Substitutions in a nanobody designed against a KilA-N domain protein

The target was a KilA-N DNA-binding domain-containing protein from unclassified Candidatus Omnitrophota, possibly just one domain of it. All structures and binding effects described here were computed, not measured.

Target sequence: MLREDKVIEKIIMKDGKLAISAKDLAGLYKVDESTVVGVIEQKENDFPADFAIKDRDGYFLTESGVAIMLSFLNSDYIAQVNIMALRIFRRIRELFSEYDNGLSAKMIELERKIDGSKDMTSKH

Starting nanobody: DVQLQASGGGSVQAGGSLRLSCVASQNLSYLFQVGWYRQVPGSQRERVALIDVLRTKYAGSVEGRFTISRDNAKNSIYLQMNNLKPEDSAVYYCRASRFSSYWGQGTQVTVSS

Structure prediction before any mutation:
């Protein structure tokens, strides 16, 4: 069963953008990493260059890269993973929209909806 | 947990420059927000600069003079402080967060007139 905390823990920042590694996304999709990398690298796919980031650690899909992955890898399970991932990307952006105002009602609500996130309870 | 070590504070005359550094114990890619705060004794800690998933922001009093940056390859967060004024004197703290906040030890900046 797909769980939100398993998706949340894979999300990182790359080049100022929310992203997920091709390796971690493939793990969530239950496919080989080469399947995801193949989508990015196949010339016939015309995968937008700015929808993925490549560095010495491999490929990372931006939010936009995850969004279009269904055009290339289409199953009911992958669709469920993508819907969850895109909702989590949005919630993270919303959290930081409200952070400047301290403990806003929206931040508190978002923390309650991200089950299993232990990091959301700490204050300095 | 992420541990942060801030450094680069010191004493300078007004108009001078300092560069603060903050080294993180873990990969900065997992941190959604990084920033610098400062505190004068008897006052609340105030935000000076931040980088998050949306934007880079500065306190109005430092805009145009201070620049925050992050270098993921060095696991480091920087604050370049130019045209320093006596009112910039404070203990400066770096902060980073994923969902919880982690704070560095303070580094003192003293600007004499």
């Amino acid at each position: 069963m797909l769980r939100e905390d398993k998706v949340i823990e894979k999300i990182i920042m790359k080049d100022g953008k929310l992203a997920i590694s091709a390796k971690d996304l493939a793990g969530l999709y239950k496919v080989d990493e080469s399947t995801v990398v193949g989508v990015i690298e196949q010339k016939e796919n015309d995968f937008p260059a700015d929808f993925a980031i490549k560095d010495r650690d491999g490929y990372f899909l931006t939010e936009s890269g995850v969004a279009i992955m269904l055009s290339f890898l289409n199953s009911d399970y992958i669709a469920q993973v993508n819907i969850m991932a895109l909702r989590i990307f949005r919630r993270i952006r919303e959290l930081f929209s409200e952070y400047d105002n301290g403990l806003s009602a929206k931040m508190i609500e978002l923390e309650r909806k991200i089950d299993g996130s232990k990091d959301m309870t700490s204050k300095h | 947990d992420v541990q942060l070590q801030a450094s680069g504070g010191g004493s300078v005359q007004a108009g001078g420059s300092l560069r603060l550094s903050c080294v993180a114990s873990q990969n900065l890619s997992y941190l959604f927000q990084v920033g610098w705060y400062r505190q004068v004794p008897g006052s609340q800690r105030e935000r000076v600069a931040l980088i998050d998933v949306l934007r880079t922001k500065y306190a109005g009093s430092v805009e145009g003079r201070f620049t925050i940056s992050r270098d993921n390859a060095k696991n480091s967060i920087y604050l370049q402080m130019n045209n320093l004024k006596p009112e910039d004197s404070a203990v400066y703290y770096c902060r980073a967060s994923r969902f919880s906040s982690y704070w560095g030890q303070g580094t003192q900046v003293t600007v004499s007139s």

Residues are numbered sequentially along each chain, not by an antibody scheme.

The starting design sat on a largely hydrophobic surface. In CDR1, Ser29 and Tyr30 rested on target Ile12, Gln33 lay against target Phe96 and Tyr99, and Phe32 nestled among target Ile11, Ile12, Met13, Leu18, Ile92 and Phe96. In CDR2, Asp52, Val53 and Leu54 covered the neighbouring surface, while Lys57 and framework Arg47 formed salt bridges with target Asp100. In CDR3, Arg98 hydrogen-bonded to the target backbone, and Phe99 leaned on target Ile8 and Ile114.

1. The S29T mutant ranked far lower than the starting design. Binder Ser29 had touched target Ile12 and shared a backbone hydrogen bond with Met13, both in a strand. With threonine, the nanobody could not be placed reliably. The added methyl group may have crowded this close approach of the backbones.

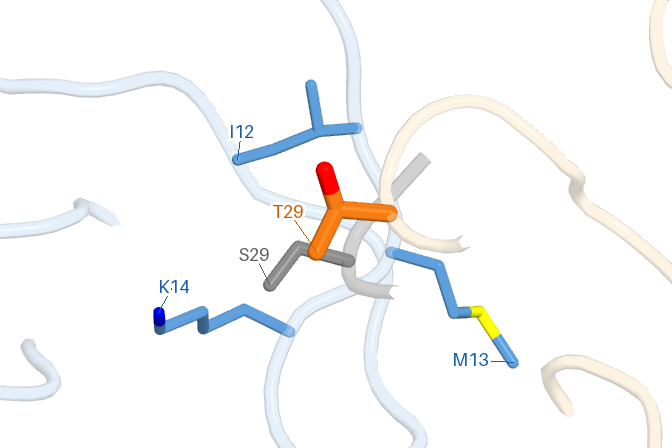
S29T beside target Ile12, Met13 and Lys14, with the old side chain gray, the new one orange and target residues blue. Here and below, any dashes link polar atoms that lie close in one sampled model; the description keeps to bonds found in a majority of the models.

2. S29V came out far behind in the prediction. Valine removed the serine hydroxyl next to target Ile12 and Met13, and no dependable complex emerged. Since threonine had kept a hydroxyl and also fared badly, their shared branching at the beta carbon seemed the likelier problem.

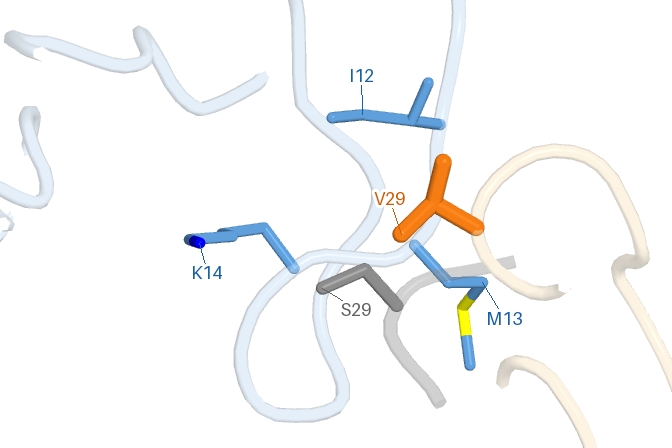
S29V with target Ile12, Met13 and Lys14.

3. S101L, in CDR3, left the ranking about unchanged. Binder Ser101 had only grazed target Tyr99, and leucine only grazed target Met107. The larger hydrophobic side chain apparently found little to bury itself against, and serine was retained.

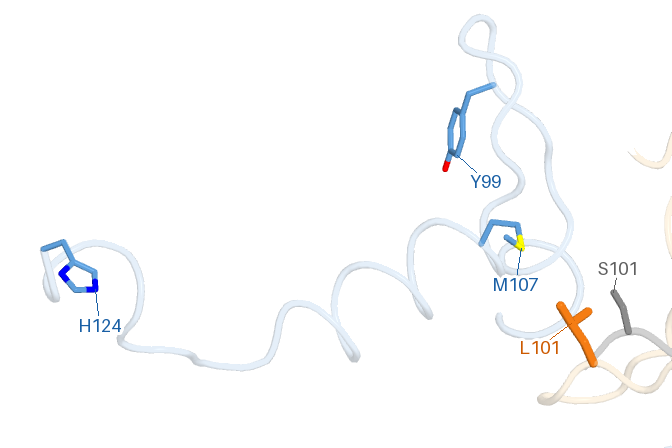
S101L with target Tyr99, Met107 and His124.

4. F99P underperformed severely in silico. Binder Phe99 had laid its ring against target Ile8 and Ile114, whereas the mutant had no convincing placement. Proline offers less hydrophobic surface and constrains the backbone, and either change could have unsettled CDR3.

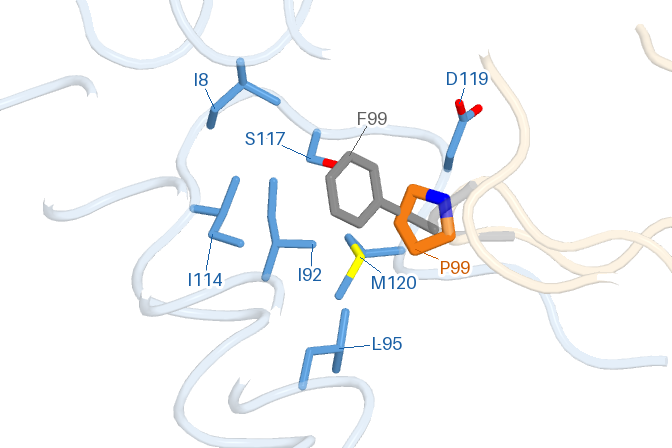
F99P overlaid on the earlier design's pose, near target Ile8, Ile92, Leu95 and Ile114.

5. F99Q was expected to hurt binding greatly. Glutamine lacks proline's backbone constraint, yet the complex again could not be modelled with confidence. This pointed toward the loss of the phenyl ring, as a polar amide is a poor partner for the target's isoleucines.

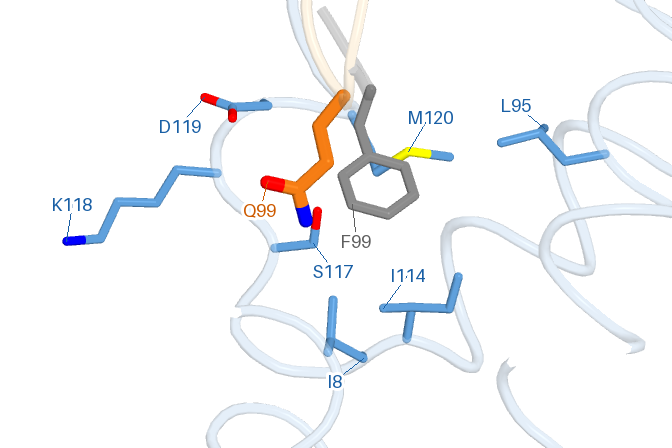
F99Q overlaid on the earlier design's pose, near target Ile8, Leu95 and Ile114.

6. S100D ranked about level with the starting design. Neither serine nor aspartate at this CDR3 position kept a steady hold on the target. The nanobody shifted and its Gln33 lost contact with target Tyr99, at no evident cost. The substitution was not kept.

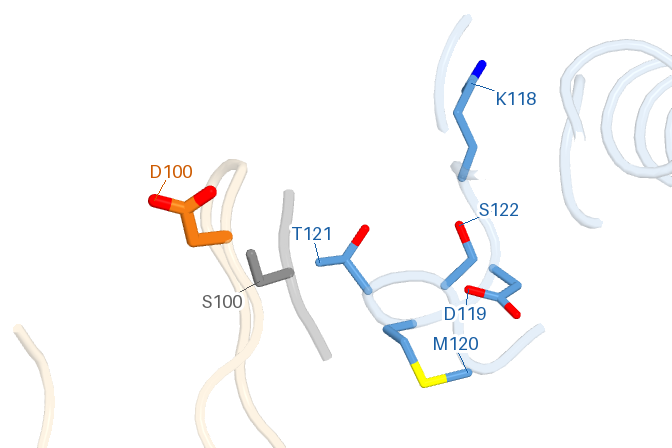
S100D with target Lys118, Asp119 and Met120.

7. Q33P/R55K/F99S fell far behind in the prediction. In the binder, Gln33 had rested on target Phe96 and Tyr99, Arg55 had brushed target Ser97, and Phe99 had met target Ile8 and Ile114. The mutant gave no trustworthy complex. Losing Phe99 was a plausible cause, given mutants 4 and 5, but the substitutions could not be judged separately.

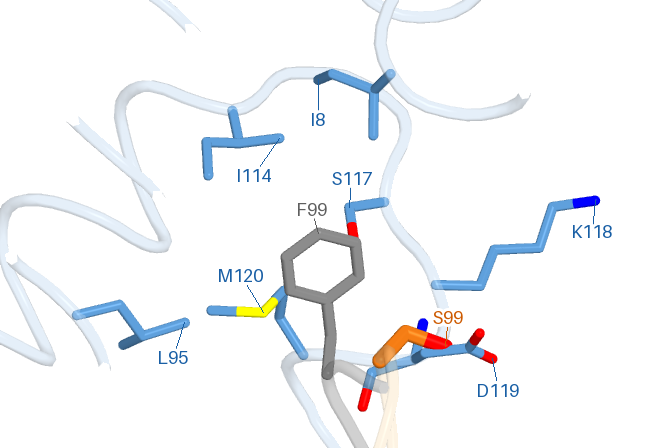
F99S overlaid on the earlier design's pose, near target Ile8, Leu95 and Ile114.

8. Q33R outperformed the starting design in silico and became the best design so far. Like glutamine, binder Arg33 lay against Phe96 and Tyr99 on the target helix, but in a shifted pose it also formed a salt bridge with target Asp100. Arginine probably suited this spot because its long stem can rest on aromatic rings while its charged tip reaches a carboxylate.

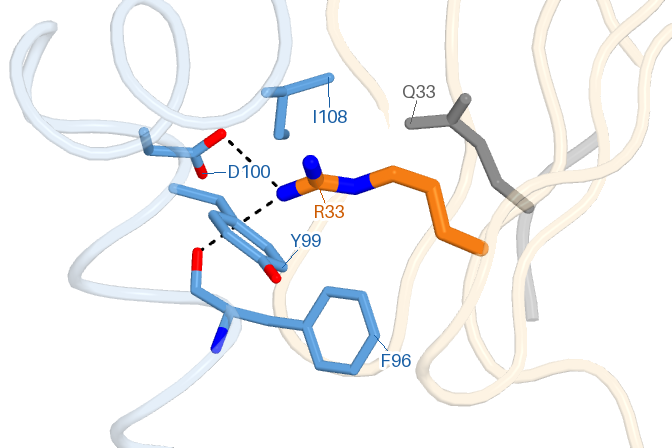
Q33R with target Phe96, Tyr99 and Asp100.

9. L54E, added to the Q33R design, made little difference to the ranking and was not kept. Binder Leu54 had been lying against target Phe96 and Ser97. As the pose moved, glutamate instead contacted target Lys17, hydrogen-bonded to the backbone of Leu18 and formed a salt bridge with Arg93. These polar gains may only have repaid the lost packing and the cost of stripping water from a charge.

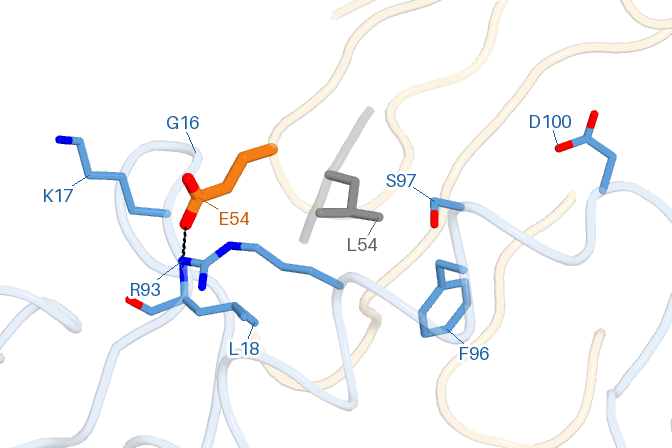
L54E with target Lys17, Leu18, Arg93, Phe96 and Ser97.

10. F32Y ranked lower than the best design so far. Tyrosine kept the ring's contacts with target Ile11, Ile12, Leu18, Ile92 and Phe96, added Met13, and hydrogen-bonded to the backbone of Ile11. Binder Arg98 also gained packing against target Ile8. The contacts alone did not explain the decline, though burying a hydroxyl among hydrophobic side chains may have cost more than its bond returned.

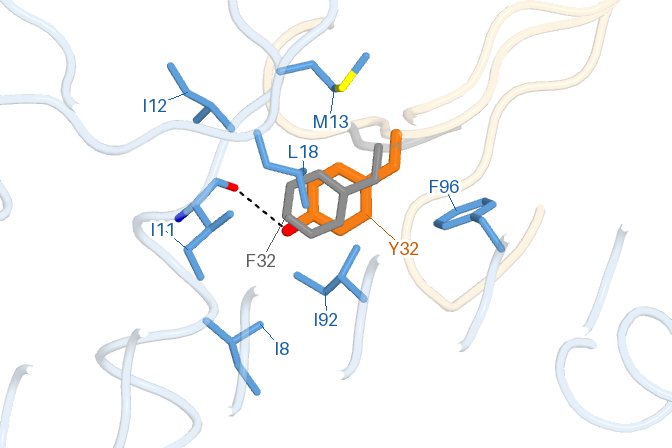
F32Y among target Ile11, Ile12, Met13, Leu18, Ile92 and Phe96.

11. R55S/F99Y/Y102L underperformed by a wide margin in silico. In the best design so far, binder Arg55 formed a salt bridge with target Asp100, binder Phe99 sat against target Ile8, Ile92 and Leu95, and binder Tyr102 had no lasting contact. The mutant's position was too uncertain to interpret. The lost charge or the new hydroxyl in a hydrophobic patch could have contributed, and Y102L could not be cleared of blame.

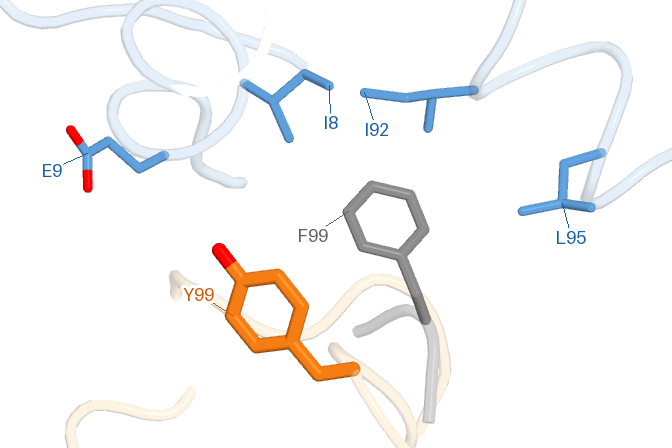
F99Y overlaid on the earlier design's pose, near target Ile8, Glu9, Ile92 and Leu95.

12. Y30M/R33S/R98S ranked far below the best design so far. It replaced the binder ring on target Ile12, an arginine paired with target Asp100, and the arginine bonded to the backbone of target Ile8 and Ile11. No reliable complex remained, and the damage could not be assigned to any one substitution.

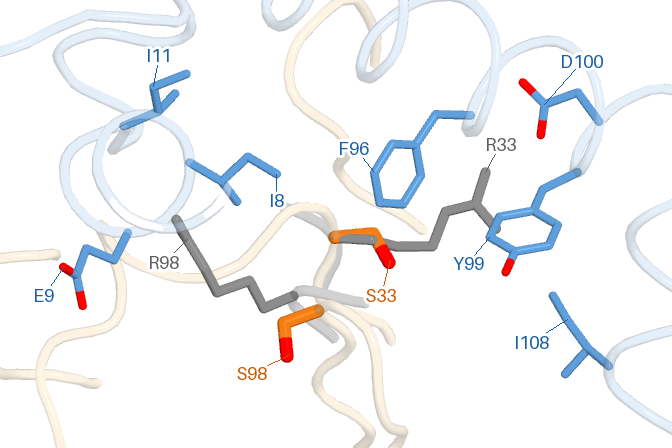
R33S/R98S overlaid on the earlier design's pose, near target Ile8, Ile11, Phe96, Tyr99 and Asp100.

13. Y30R came out ahead in the prediction and joined Q33R in the best design so far. Where binder Tyr30 had rested on target Ile12, arginine hydrogen-bonded to the backbone of target Glu9. The pose shifted, with binder Ser29 losing its packing against target Ile12, and binder Phe99 against target Leu95. The new bond may have outweighed those losses, since carbonyls near the end of a helix are good partners for arginine.

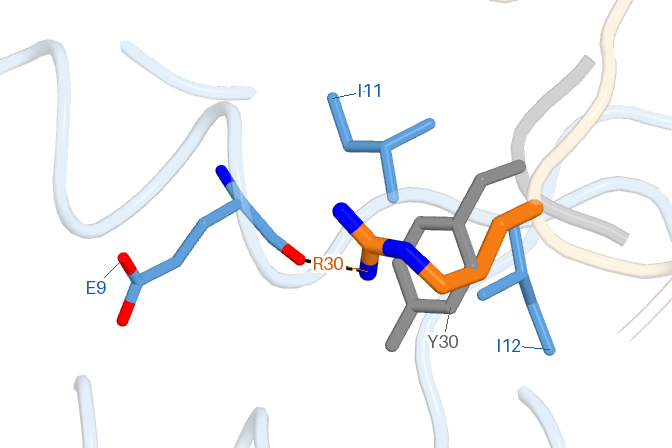
Y30R with target Glu9, Ile11 and Ile12.

14. D52T was expected to hurt binding severely relative to the Y30R/Q33R design. Binder Asp52 had only skimmed target Met13 and Phe96 in that design, yet the mutant could not be placed with any certainty. Such light contacts did not explain the result. Aspartate may instead have helped to shape CDR2.

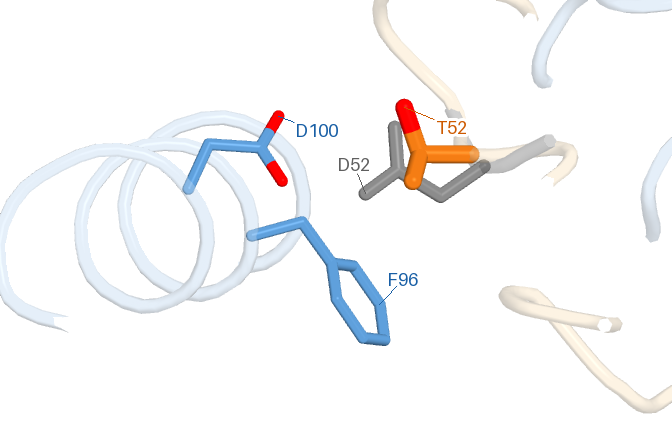
D52T with target Phe96 and Asp100.

15. With R98A, the design dropped far behind in the prediction. Binder Arg98 had hydrogen-bonded to the backbone of target Ile8 and Ile11, which alanine's methyl group cannot do, and no credible complex was found. This single substitution suggested that the arginine anchored CDR3.

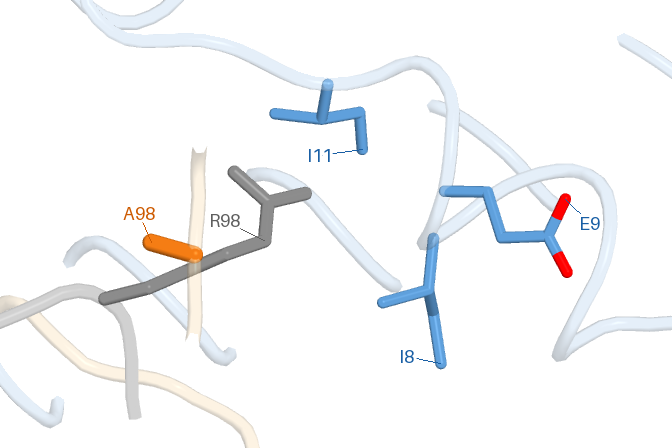
R98A with target Ile8, Glu9 and Ile11.

16. S29E/L50I/S97T ranked higher than the best design so far, and all three substitutions were kept. Binder Glu29 preserved the backbone bond to target Met13, packed against target Ile12 and Lys14, and formed a salt bridge with that lysine, although it came near the like charge of target Asp55. Unlike threonine and valine, glutamate is unbranched at the beta carbon, which may have let it fit. Binder position 50 had no steady contact before or after, while Thr97 reached target Phe96 as Ser97 had not. In the shifted pose, binder Phe32 also regained target Met13. The gain could not be credited to any one substitution.

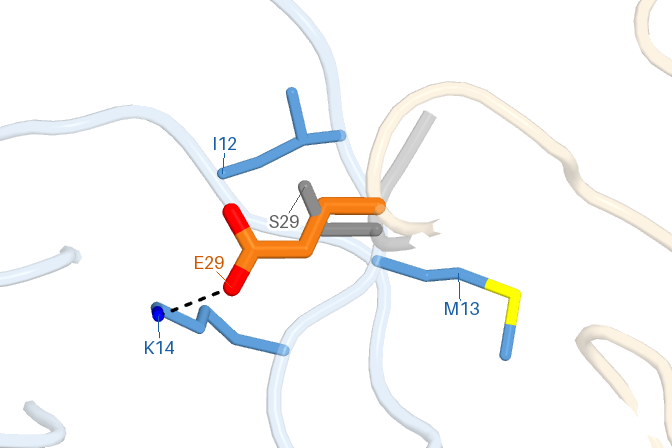
S29E with target Ile12, Met13 and Lys14.

The best design overall was mutant 16, carrying S29E/Y30R/Q33R/L50I/S97T. It ranked far higher than the starting design, and its interface was predicted with moderate confidence.

Final nanobody: DVQLQASGGGSVQAGGSLRLSCVASQNLERLFRVGWYRQVPGSQRERVAIIDVLRTKYAGSVEGRFTISRDNAKNSIYLQMNNLKPEDSAVYYCRATRFSSYWGQGTQVTVSS

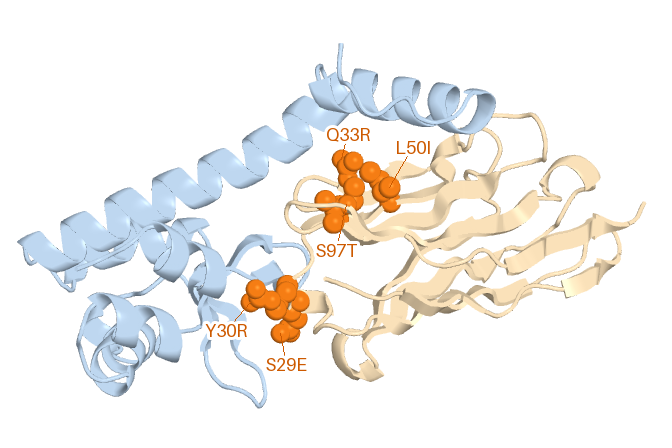
The final complex, with the target pale blue, the binder pale orange and side chains that differ from the start as orange spheres.

The predictions favored a hydrophobic centre with a polar, mostly positive rim. At the centre, binder Phe32 and Val53 covered target Met13, Leu18 and Phe96, while binder Phe99 lay against target Ile8 and Ile92. At the rim, arginines at binder positions 30 and 98 reached the target backbone at Ile8, Glu9 and Ile11, and those at 33, 47 and 55 paired with target Asp100. Binder Glu29 beside target Lys14 and binder Thr97 on target Phe96 were favored as part of a combination. Binder positions 54, 100 and 101 each tolerated the one substitution tried.

The changes to avoid in the binder, by these predictions, were beta-branched residues at 29, tyrosine at 32, threonine in place of Asp52, and loss of either Arg98 or Phe99.